A binder for this site has to cover greasy side chains that share their helices with long, positively charged ones. Isoleucine, leucine and phenylalanine favor burial against nonpolar partners, while arginine and lysine need water or a polar partner at their tips. The target is a DUF1353 domain-containing protein from Aliarcobacter butzleri, and the binder is a helical minibinder of 85 residues. All structures and binding effects here are model predictions, so experiments might show something different.

Target sequence: MIYPLFQPNKNNRLILLENYNYENIEVPKGFETNGADIPRIFWIIVPPFKPKYLPAVLVHDYLIKIAKNKQEIFYANYYFEKILLEIENSFKTRAMIKAVNLYWKIR

Starting binder: QSEKSEEAIIRIAKDLLAAIDAAEEEEQKEVFFDFMDAYVEGSFEDALDVLDEHIENASGSEKSSVKEVAKYLKKFGDAIEEAKQ

Here is the predicted structure of the unmutated complex.
Amino acid sequence: MIYPLFQPNKNNRLILLENYNYENIEVPKGFETNGADIPRIFWIIVPPFKPKYLPAVLVHDYLIKIAKNKQEIFYANYYFEKILLEIENSFKTRAMIKAVNLYWKIR
Amino acid sequence: QSEKSEEAIIRIAKDLLAAIDAAEEEEQKEVFFDFMDAYVEGSFEDALDVLDEHIENASGSEKSSVKEVAKYLKKFGDAIEEAKQ
């Protein structure tokens, strides 16, 4: 899996240095993320300092930020699952997927 | 939304994951996923029904193990439902 290239920015945000592509999804250069759209409760499951999960987090964060309705949120959650399982298929990653789906269902 | 309420949910989630990470039996993992699926697809009440079914169907030492996971899942769901208010 190809990993995104970041540089730090103010307030502990990361700026994407090059376009990041996964299938038909292109996250544009200059996109800022720290995984802030994932509630702090889920950081316990996947600590924010685990760089191996960044591809899934980045794509999800981007898709959530551009989402206009519930269907586009479910689309974001689908790609989070797909990318995360490609990185690691474990109890912890599957638990993260359920937690993310639950969070966005109850919002 | 209270910082103390969010801290309580985080603490419960940590305890849940620690208990599940210590679990060596696939049944404990199945209880977790069945609960989460019912919660996501239905409601907290549906998820609680799933816990009751697993507890009732478990036997011997598996029953106490399933009860332990179910206790943490219930606390997790209770905290989420309280935080929604």
């Amino acid at each position: 899996m190809i990993y995104p290239l970041f540089q730090p920015n103010k307030n502990n945000r990361l700026i994407l240095l090059e376009n990041y592509n996964y299938e038909n999804i292109e996250v544009p250069k200059g996109f800022e993320t720290n995984g802030a759209d994932i509630p702090r409760i889920f950081w316990i499951i996947v600590p924010p300092f685990k760089p191996k999960y960044l591809p899934a987090v980045l794509v999800h964060d981007y898709l959530i930020k551009i989402a206009k309705n519930k269907q586009e949120i479910f689309y974001a959650n689908y790609y989070f699952e797909k990318i995360l399982l490609e990185i690691e298929n474990s109890f912890k990653t599957r638990a993260m997927i359920k937690a993310v789906n639950l969070y966005w269902k109850i919002r | 939304q209270s910082e103390k309420s969010e801290e309580a949910i985080i603490r419960i989630a940590k305890d849940l994951l620690a208990a599940i990470d210590a679990a060596e039996e696939e049944e404990q993992k199945e209880v977790f996923f069945d609960f989460m699926d019912a919660y996501v697809e239905g409601s907290f009440e549906d998820a609680l029904d799933v816990l009751d079914e697993h507890i009732e169907n478990a036997s011997g030492s598996e029953k106490s193990s399933v009860k332990e996971v179910a206790k943490y899942l219930k606390k997790f769901g209770d905290a989420i439902e309280e935080a929604k208010q």

In the starting model, binder helix 1 lies against target R40 and I44 and reaches target F91. Helix 2 runs along the target from F91 to K105, and helix 4 touches target I106. Below, target residues are always labeled as such, and all others belong to the binder. Each mutant is built on, and compared with, the current lead, which is initially the starting binder.

## E6P+L17F+V40P

E6P+L17F+V40P is expected to weaken binding greatly. In the lead, E6 forms a salt bridge with target R40, L17 rests on target I44, and V40 packs against target N101 and L102 while making a backbone hydrogen bond to target K105. The mutant cannot be placed reliably, so its contacts are unknown. Proline lacks an amide hydrogen and tends to disrupt helices, which makes the two prolines natural suspects, though this mutant isolates none of its mutations.

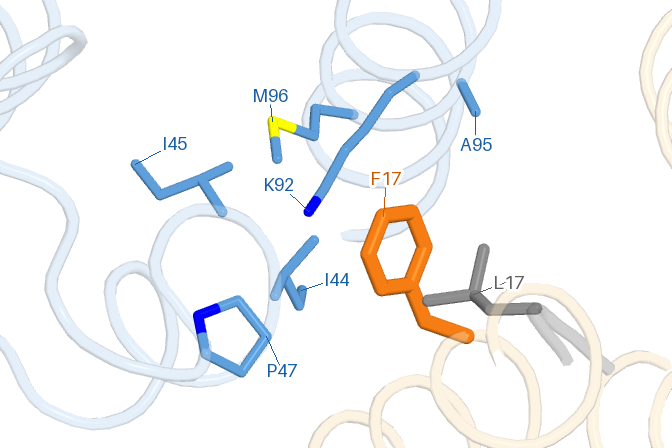
L17F near target I44, I45, A95 and M96, with the old side chain in gray, the new one in orange and target residues in blue. Each close-up shows one of several predicted models, with close polar atoms joined by dashes; the text goes by what most predictions agree on, which may be fewer bonds.

## A13G

With A13G, the binder is predicted to hold the target about as tightly as the current lead does. The methyl group of A13 sits on target I44, which glycine only grazes. Meanwhile F76 picks up target I45 and I80 picks up target F42, perhaps offsetting the loss. Alanine stays.

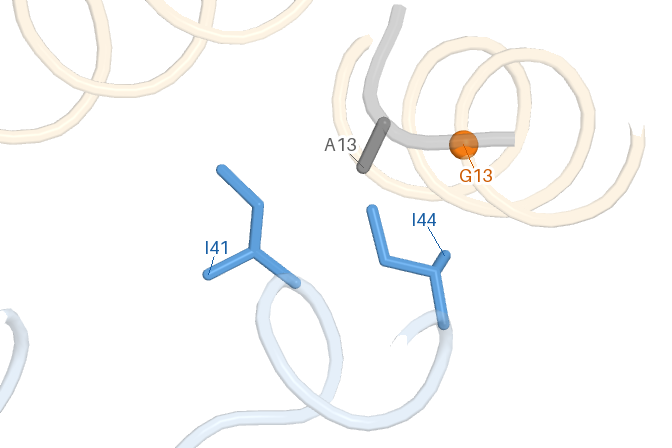
A13G beside target I41 and I44.

## E6M

With E6M in place, the modelled binding is much the same. E6 in helix 1 both packs against target R40 and pairs with its charge. Methionine keeps the packing but cannot form the salt bridge, suggesting that this ion pair adds little. The mutation is not kept.

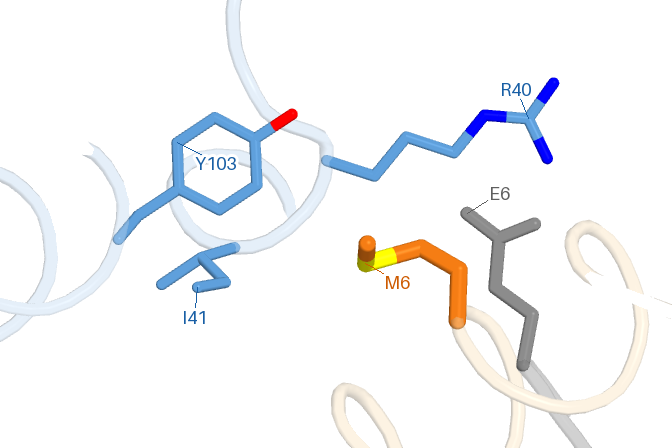
E6M with target R40, I41 and Y103.

## K29I

K29I is expected to weaken binding severely. K29, in helix 2, lies against target F91, where the methylene chain of a lysine can cover an aromatic ring while its charge stays in water. With isoleucine, no dependable complex emerges. Branching at the beta carbon may crowd this spot or suit the helix poorly, but there are no new contacts to check that against.

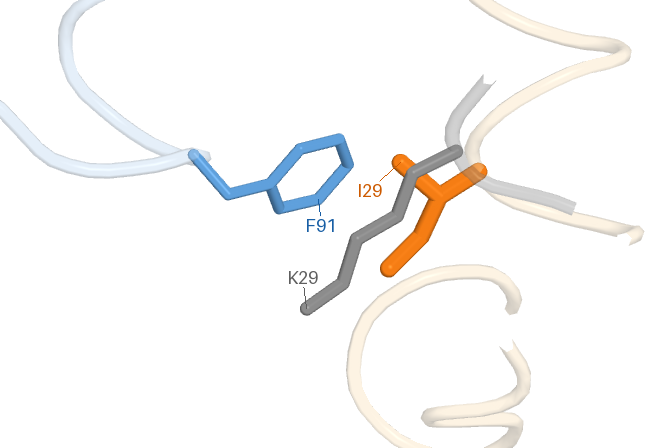
K29I next to target F91.

## K84M

On this binder, K84M is predicted to tighten binding. Both lysine and methionine pack against target I106 from the end of helix 4, so the contacts alone do not explain the gain. One possibility is that methionine offers similar reach with a more comfortable surface for an isoleucine to rest on. This mutant becomes the current lead.

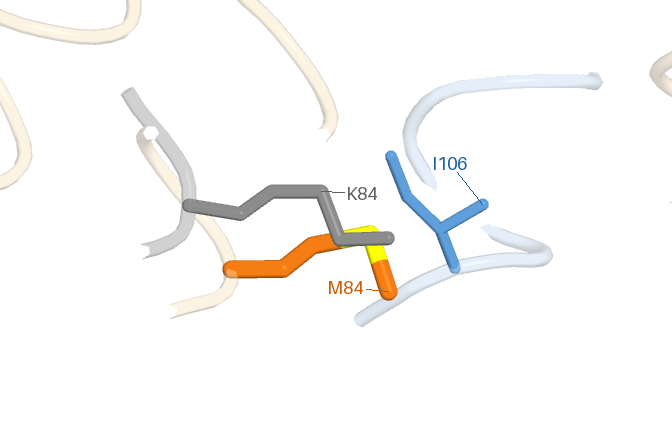
K84M next to target I106.

## V40I

With V40I in place, the binder is computed to bind the target better. In the current lead, V40 of helix 2 packs on target L102 and makes the backbone hydrogen bond to target K105. Isoleucine keeps both and also reaches target K98 and N101. Its extra carbon probably fills the space between these side chains more completely. Elsewhere, I9 gains contact with target R40, and M36 with target L102. V40I joins K84M in the lead.

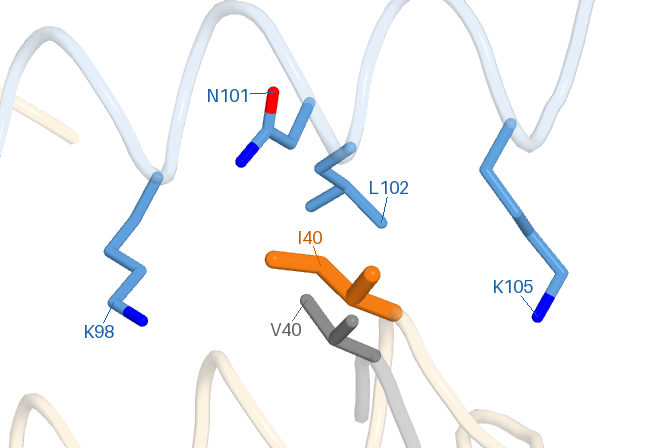
V40I among target K98, N101, L102 and K105.

## A13G with I40 and M84

A13G is expected to leave binding essentially unchanged in this background too. A13 now touches target I41 and I44, whereas glycine just brushes the latter. L17 gains target F91, but three contacts go: I9 with target R40, L16 with target I45 and I20 with target A95. Helix 1 seems able to rearrange its packing at little cost. The lead keeps alanine.

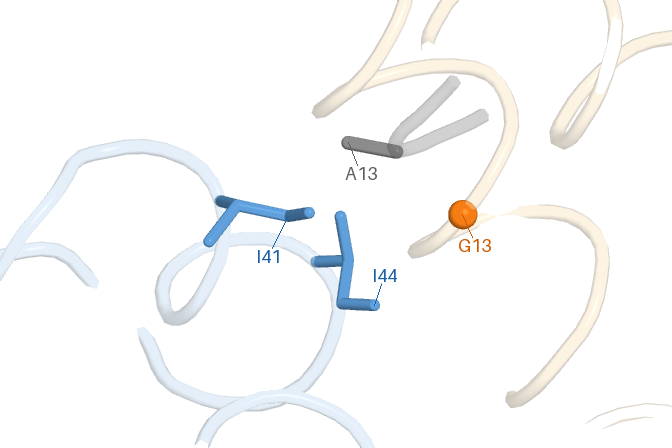
A13G and the target side chains I41 and I44.

## E6D

With E6D, predicted binding stays level with the current lead. Aspartate retains the charge but is one methylene shorter, and the salt bridge to target R40 disappears with no stable contact replacing it. Together with E6M, this indicates that the ion pair is dispensable. E6 is retained.

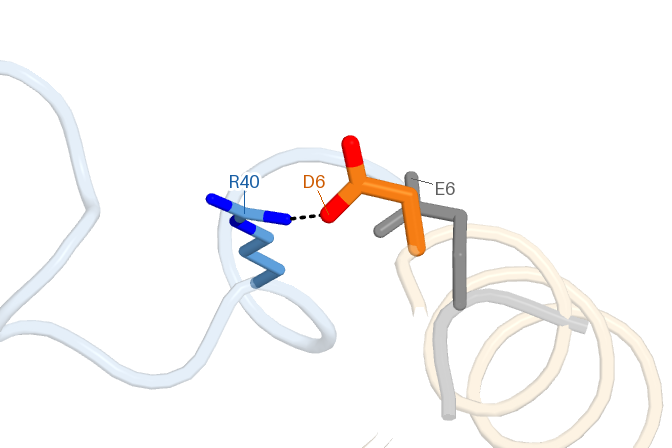
E6D near target R40.

## K29Q+F33R+E41D

With K29Q+F33R+E41D in place, the modelled binding is far worse. All three positions are in helix 2. Q29 still rests on target F91, and D41 loses only the glancing contact that E41 makes with target K105. The largest change is at 33, where phenylalanine packs against target F91, R94 and K98 but arginine scarcely reaches even the last of these. Swapping a nonpolar ring for a positive charge beside two positive target residues is a likely cause, although the other mutations may contribute. None is carried forward.

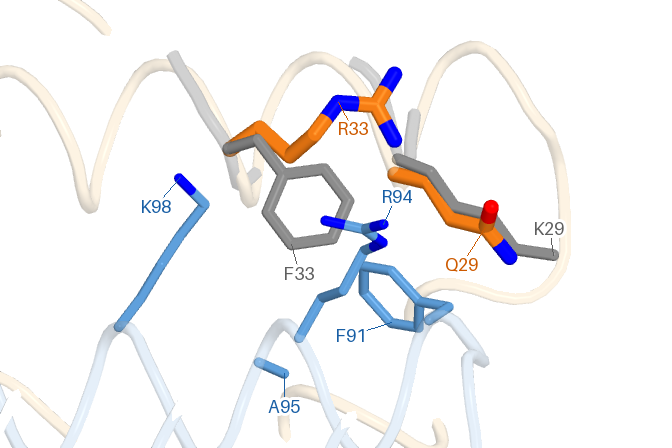
F33R and K29Q facing target F91, R94, A95 and K98.

## K29T

K29T is expected to weaken binding. Threonine still touches target F91, as lysine does, and I9 gains target I41, so no lost contact accounts for the result. Like isoleucine, threonine is beta-branched and has less reach than lysine, which hints that side-chain shape matters here. The lead is unchanged.

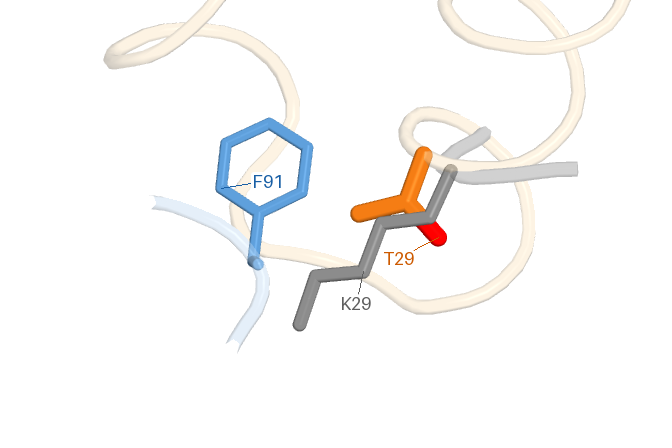
K29T beside target F91.

## K29T+I40N+E81L

On this binder, K29T+I40N+E81L is predicted to loosen binding sharply. The mutant has no trustworthy placement on the target. K29T is already unfavorable alone, and I40N puts a small polar amide where isoleucine packs against target K98, N101 and L102. E81, in helix 4, has no lasting target contact in the lead. I40N could well deepen the loss, but its share cannot be separated from that of E81L. All three are dropped.

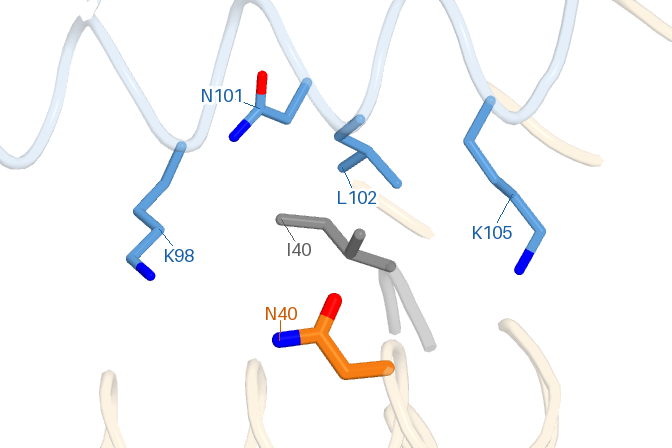
I40N overlaid on the lead's pose, with target K98, N101, L102 and K105.

## F33L+Y72L+M84R

With F33L+Y72L+M84R in place, the binder is predicted to bind better. L33 preserves the packing of phenylalanine against target F91, R94 and K98, so an aromatic ring is apparently not required. Position 72, in helix 4, makes no consistent target contact with either side chain. R84 still packs on target I106 and adds a hydrogen bond to its backbone, which the side chain of methionine cannot donate.

Elsewhere, K14 gains packing with target I44, and D37 with target K98. I9 loses target R40, L16 loses target I45 and I20 loses target A95. The new hydrogen bond is an attractive explanation, but the gain can only be credited to the set. All three mutations enter the lead.

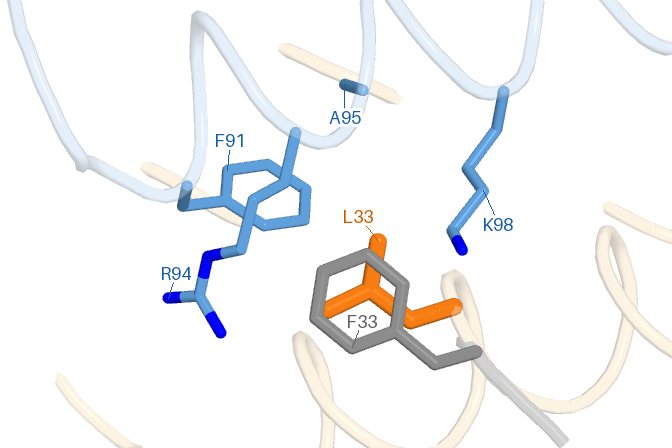
F33L facing target F91, R94, A95 and K98.

## L17F

L17F is expected to leave binding about where it is. L17, in helix 1, now packs against target I45 and F91. The larger ring keeps both and extends to target A95, so there seems to be room for it but no reward for filling it. Its neutrality here also points toward the prolines in E6P+L17F+V40P, although the background differs. Leucine stays.

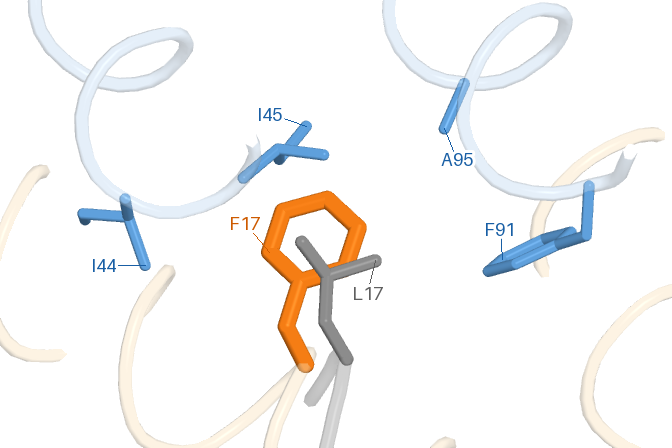
L17F among target I44, I45, F91 and A95.

## I10A

With I10A, the binder is predicted to hold the target much as the current lead does. I10 packs against target R40, I41 and I44, while alanine makes only a faint contact with target I41. The contacts do not explain why losing so much costs so little, but the result fits the tolerance at nearby positions 6 and 13. The mutation is not adopted.

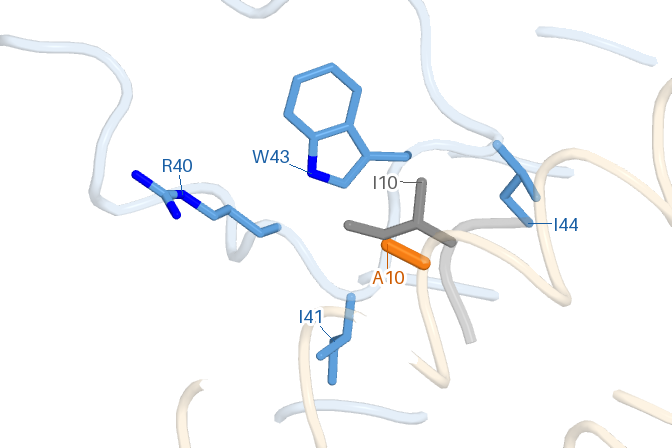
I10A with target R40, I41, W43 and I44.

## L17F+K29E+S64A

With L17F+K29E+S64A in place, computed binding is about the same. F17 again adds target A95 to its contacts with target I45 and F91. E29 lies on target F91 as lysine does, despite the opposite charge, and position 64 in helix 4 has no regular target contact before or after. A13 and F76 both pick up target I41 without evident benefit. The lead stands.

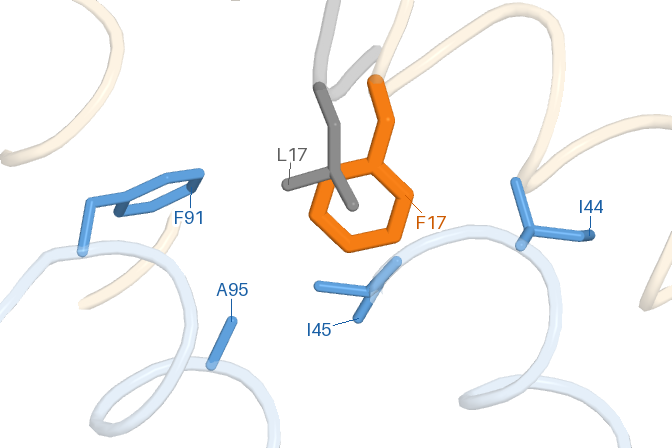
L17F shown with target I44, I45, F91 and A95.

## I10M+I40E+R84L

I10M+I40E+R84L is expected to weaken binding. M10 keeps target R40 and I41 but gives up target I44. E40 trades packing on target K98 for packing on target K105, retaining target N101 and L102 and its own backbone hydrogen bond. However, Y39 and G42 both lose their backbone hydrogen bonds to target K105. L84 cannot make the side-chain hydrogen bond of arginine and hardly reaches target I106. M36 gains target A99.

Since position 10 tolerates alanine, the changes at 40 and 84 are the likelier causes, though neither is isolated. The mutant is set aside.

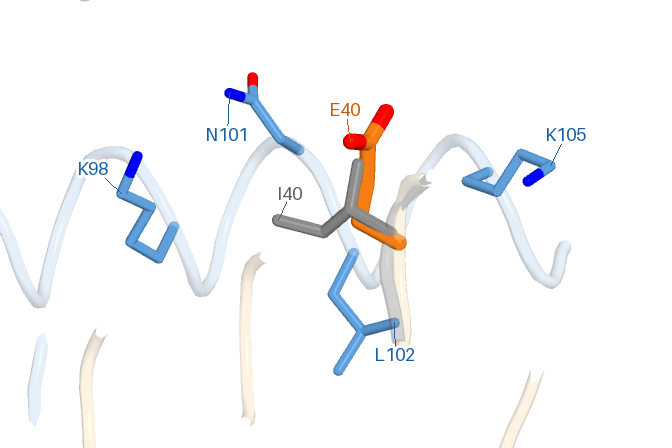
I40E among target K98, N101, L102 and K105.

## K29E

On this binder, K29E alone is predicted to match the current lead. Glutamate maintains the packing on target F91, and F76 gains target I41. Position 29 therefore appears indifferent to the sign of the charge. Lysine and glutamate both begin with a flexible, unbranched stem, which isoleucine and threonine lack. Glutamine has that stem too, so this reading would place the loss in K29Q+F33R+E41D mainly on the other mutations. K29 stays.

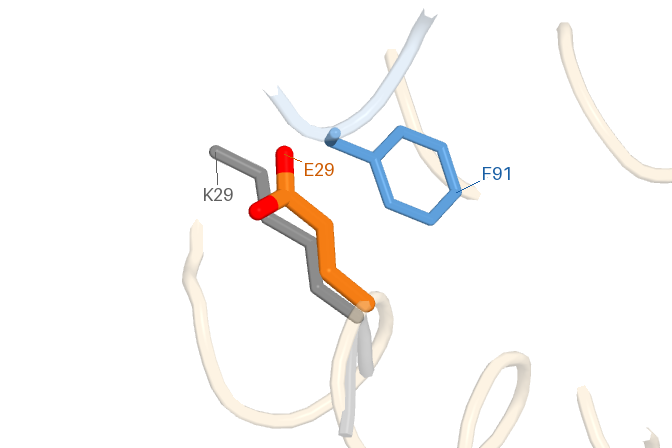
K29E against target F91.

## I9L

With I9L in place, the modelled binding is much the same. Either isomer packs against target I41 from helix 1. Farther along, L16 gains target I45 and A23 gains target F91, I20 shifts from target F91 to target A95, and K14 loses target I44. These exchanges seem to balance out, and the lead keeps isoleucine.

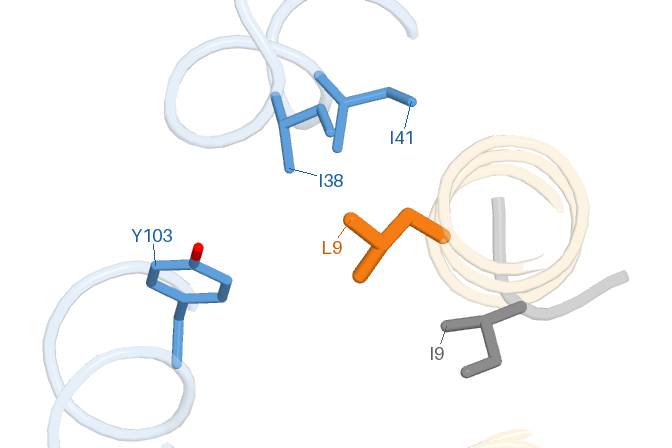
I9L, with the old binder overlaid on the new pose, near target I38, I41 and Y103.

## The resulting design and what the target favors

The best design overall differs from the start by F33L+V40I+Y72L+K84R, with position 84 having passed through methionine. It is predicted to bind far better than the starting binder, and its interface is modelled with confidence.

Final binder: QSEKSEEAIIRIAKDLLAAIDAAEEEEQKEVFLDFMDAYIEGSFEDALDVLDEHIENASGSEKSSVKEVAKLLKKFGDAIEEARQ

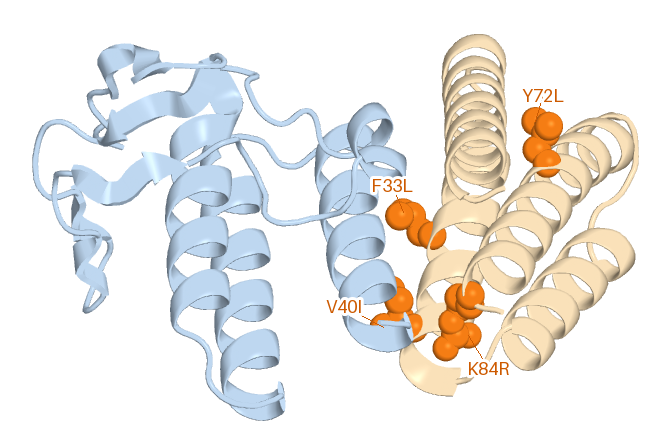
The whole final complex, with the target in pale blue, the binder in pale orange and side chains that differ from the start as orange spheres.

The predictions favor a binder whose helix 2 lays a nonpolar face along the target from F91 to L102. Position 40 does best with isoleucine among the residues tried, fitting between target K98, N101 and L102. Position 33 accepts leucine or phenylalanine against target F91, R94 and K98. Position 29 appears to need a long side chain without beta branching, and either lysine or glutamate serves. F32, M36, the salt bridge from D37 to target K98, and the backbone hydrogen bonds from Y39, I40 and G42 to target K105 complete this face, though their individual importance is untested.

At position 84, the predictions favor a long side chain that reaches target I106. Methionine improves on lysine, and arginine, which also hydrogen bonds to the target backbone, is part of the best combination. Helix 1 covers target I41, I44, I45 and F91 with largely nonpolar side chains but is forgiving: single mutations at 6, 9, 10, 13 and 17 barely move predicted binding.

The clearest thing to avoid is a beta-branched residue at 29. Prolines in the contacting helices, arginine at 33, asparagine or glutamate at 40 and leucine at 84 also look unfavorable in the predictions, although each appears only alongside other mutations.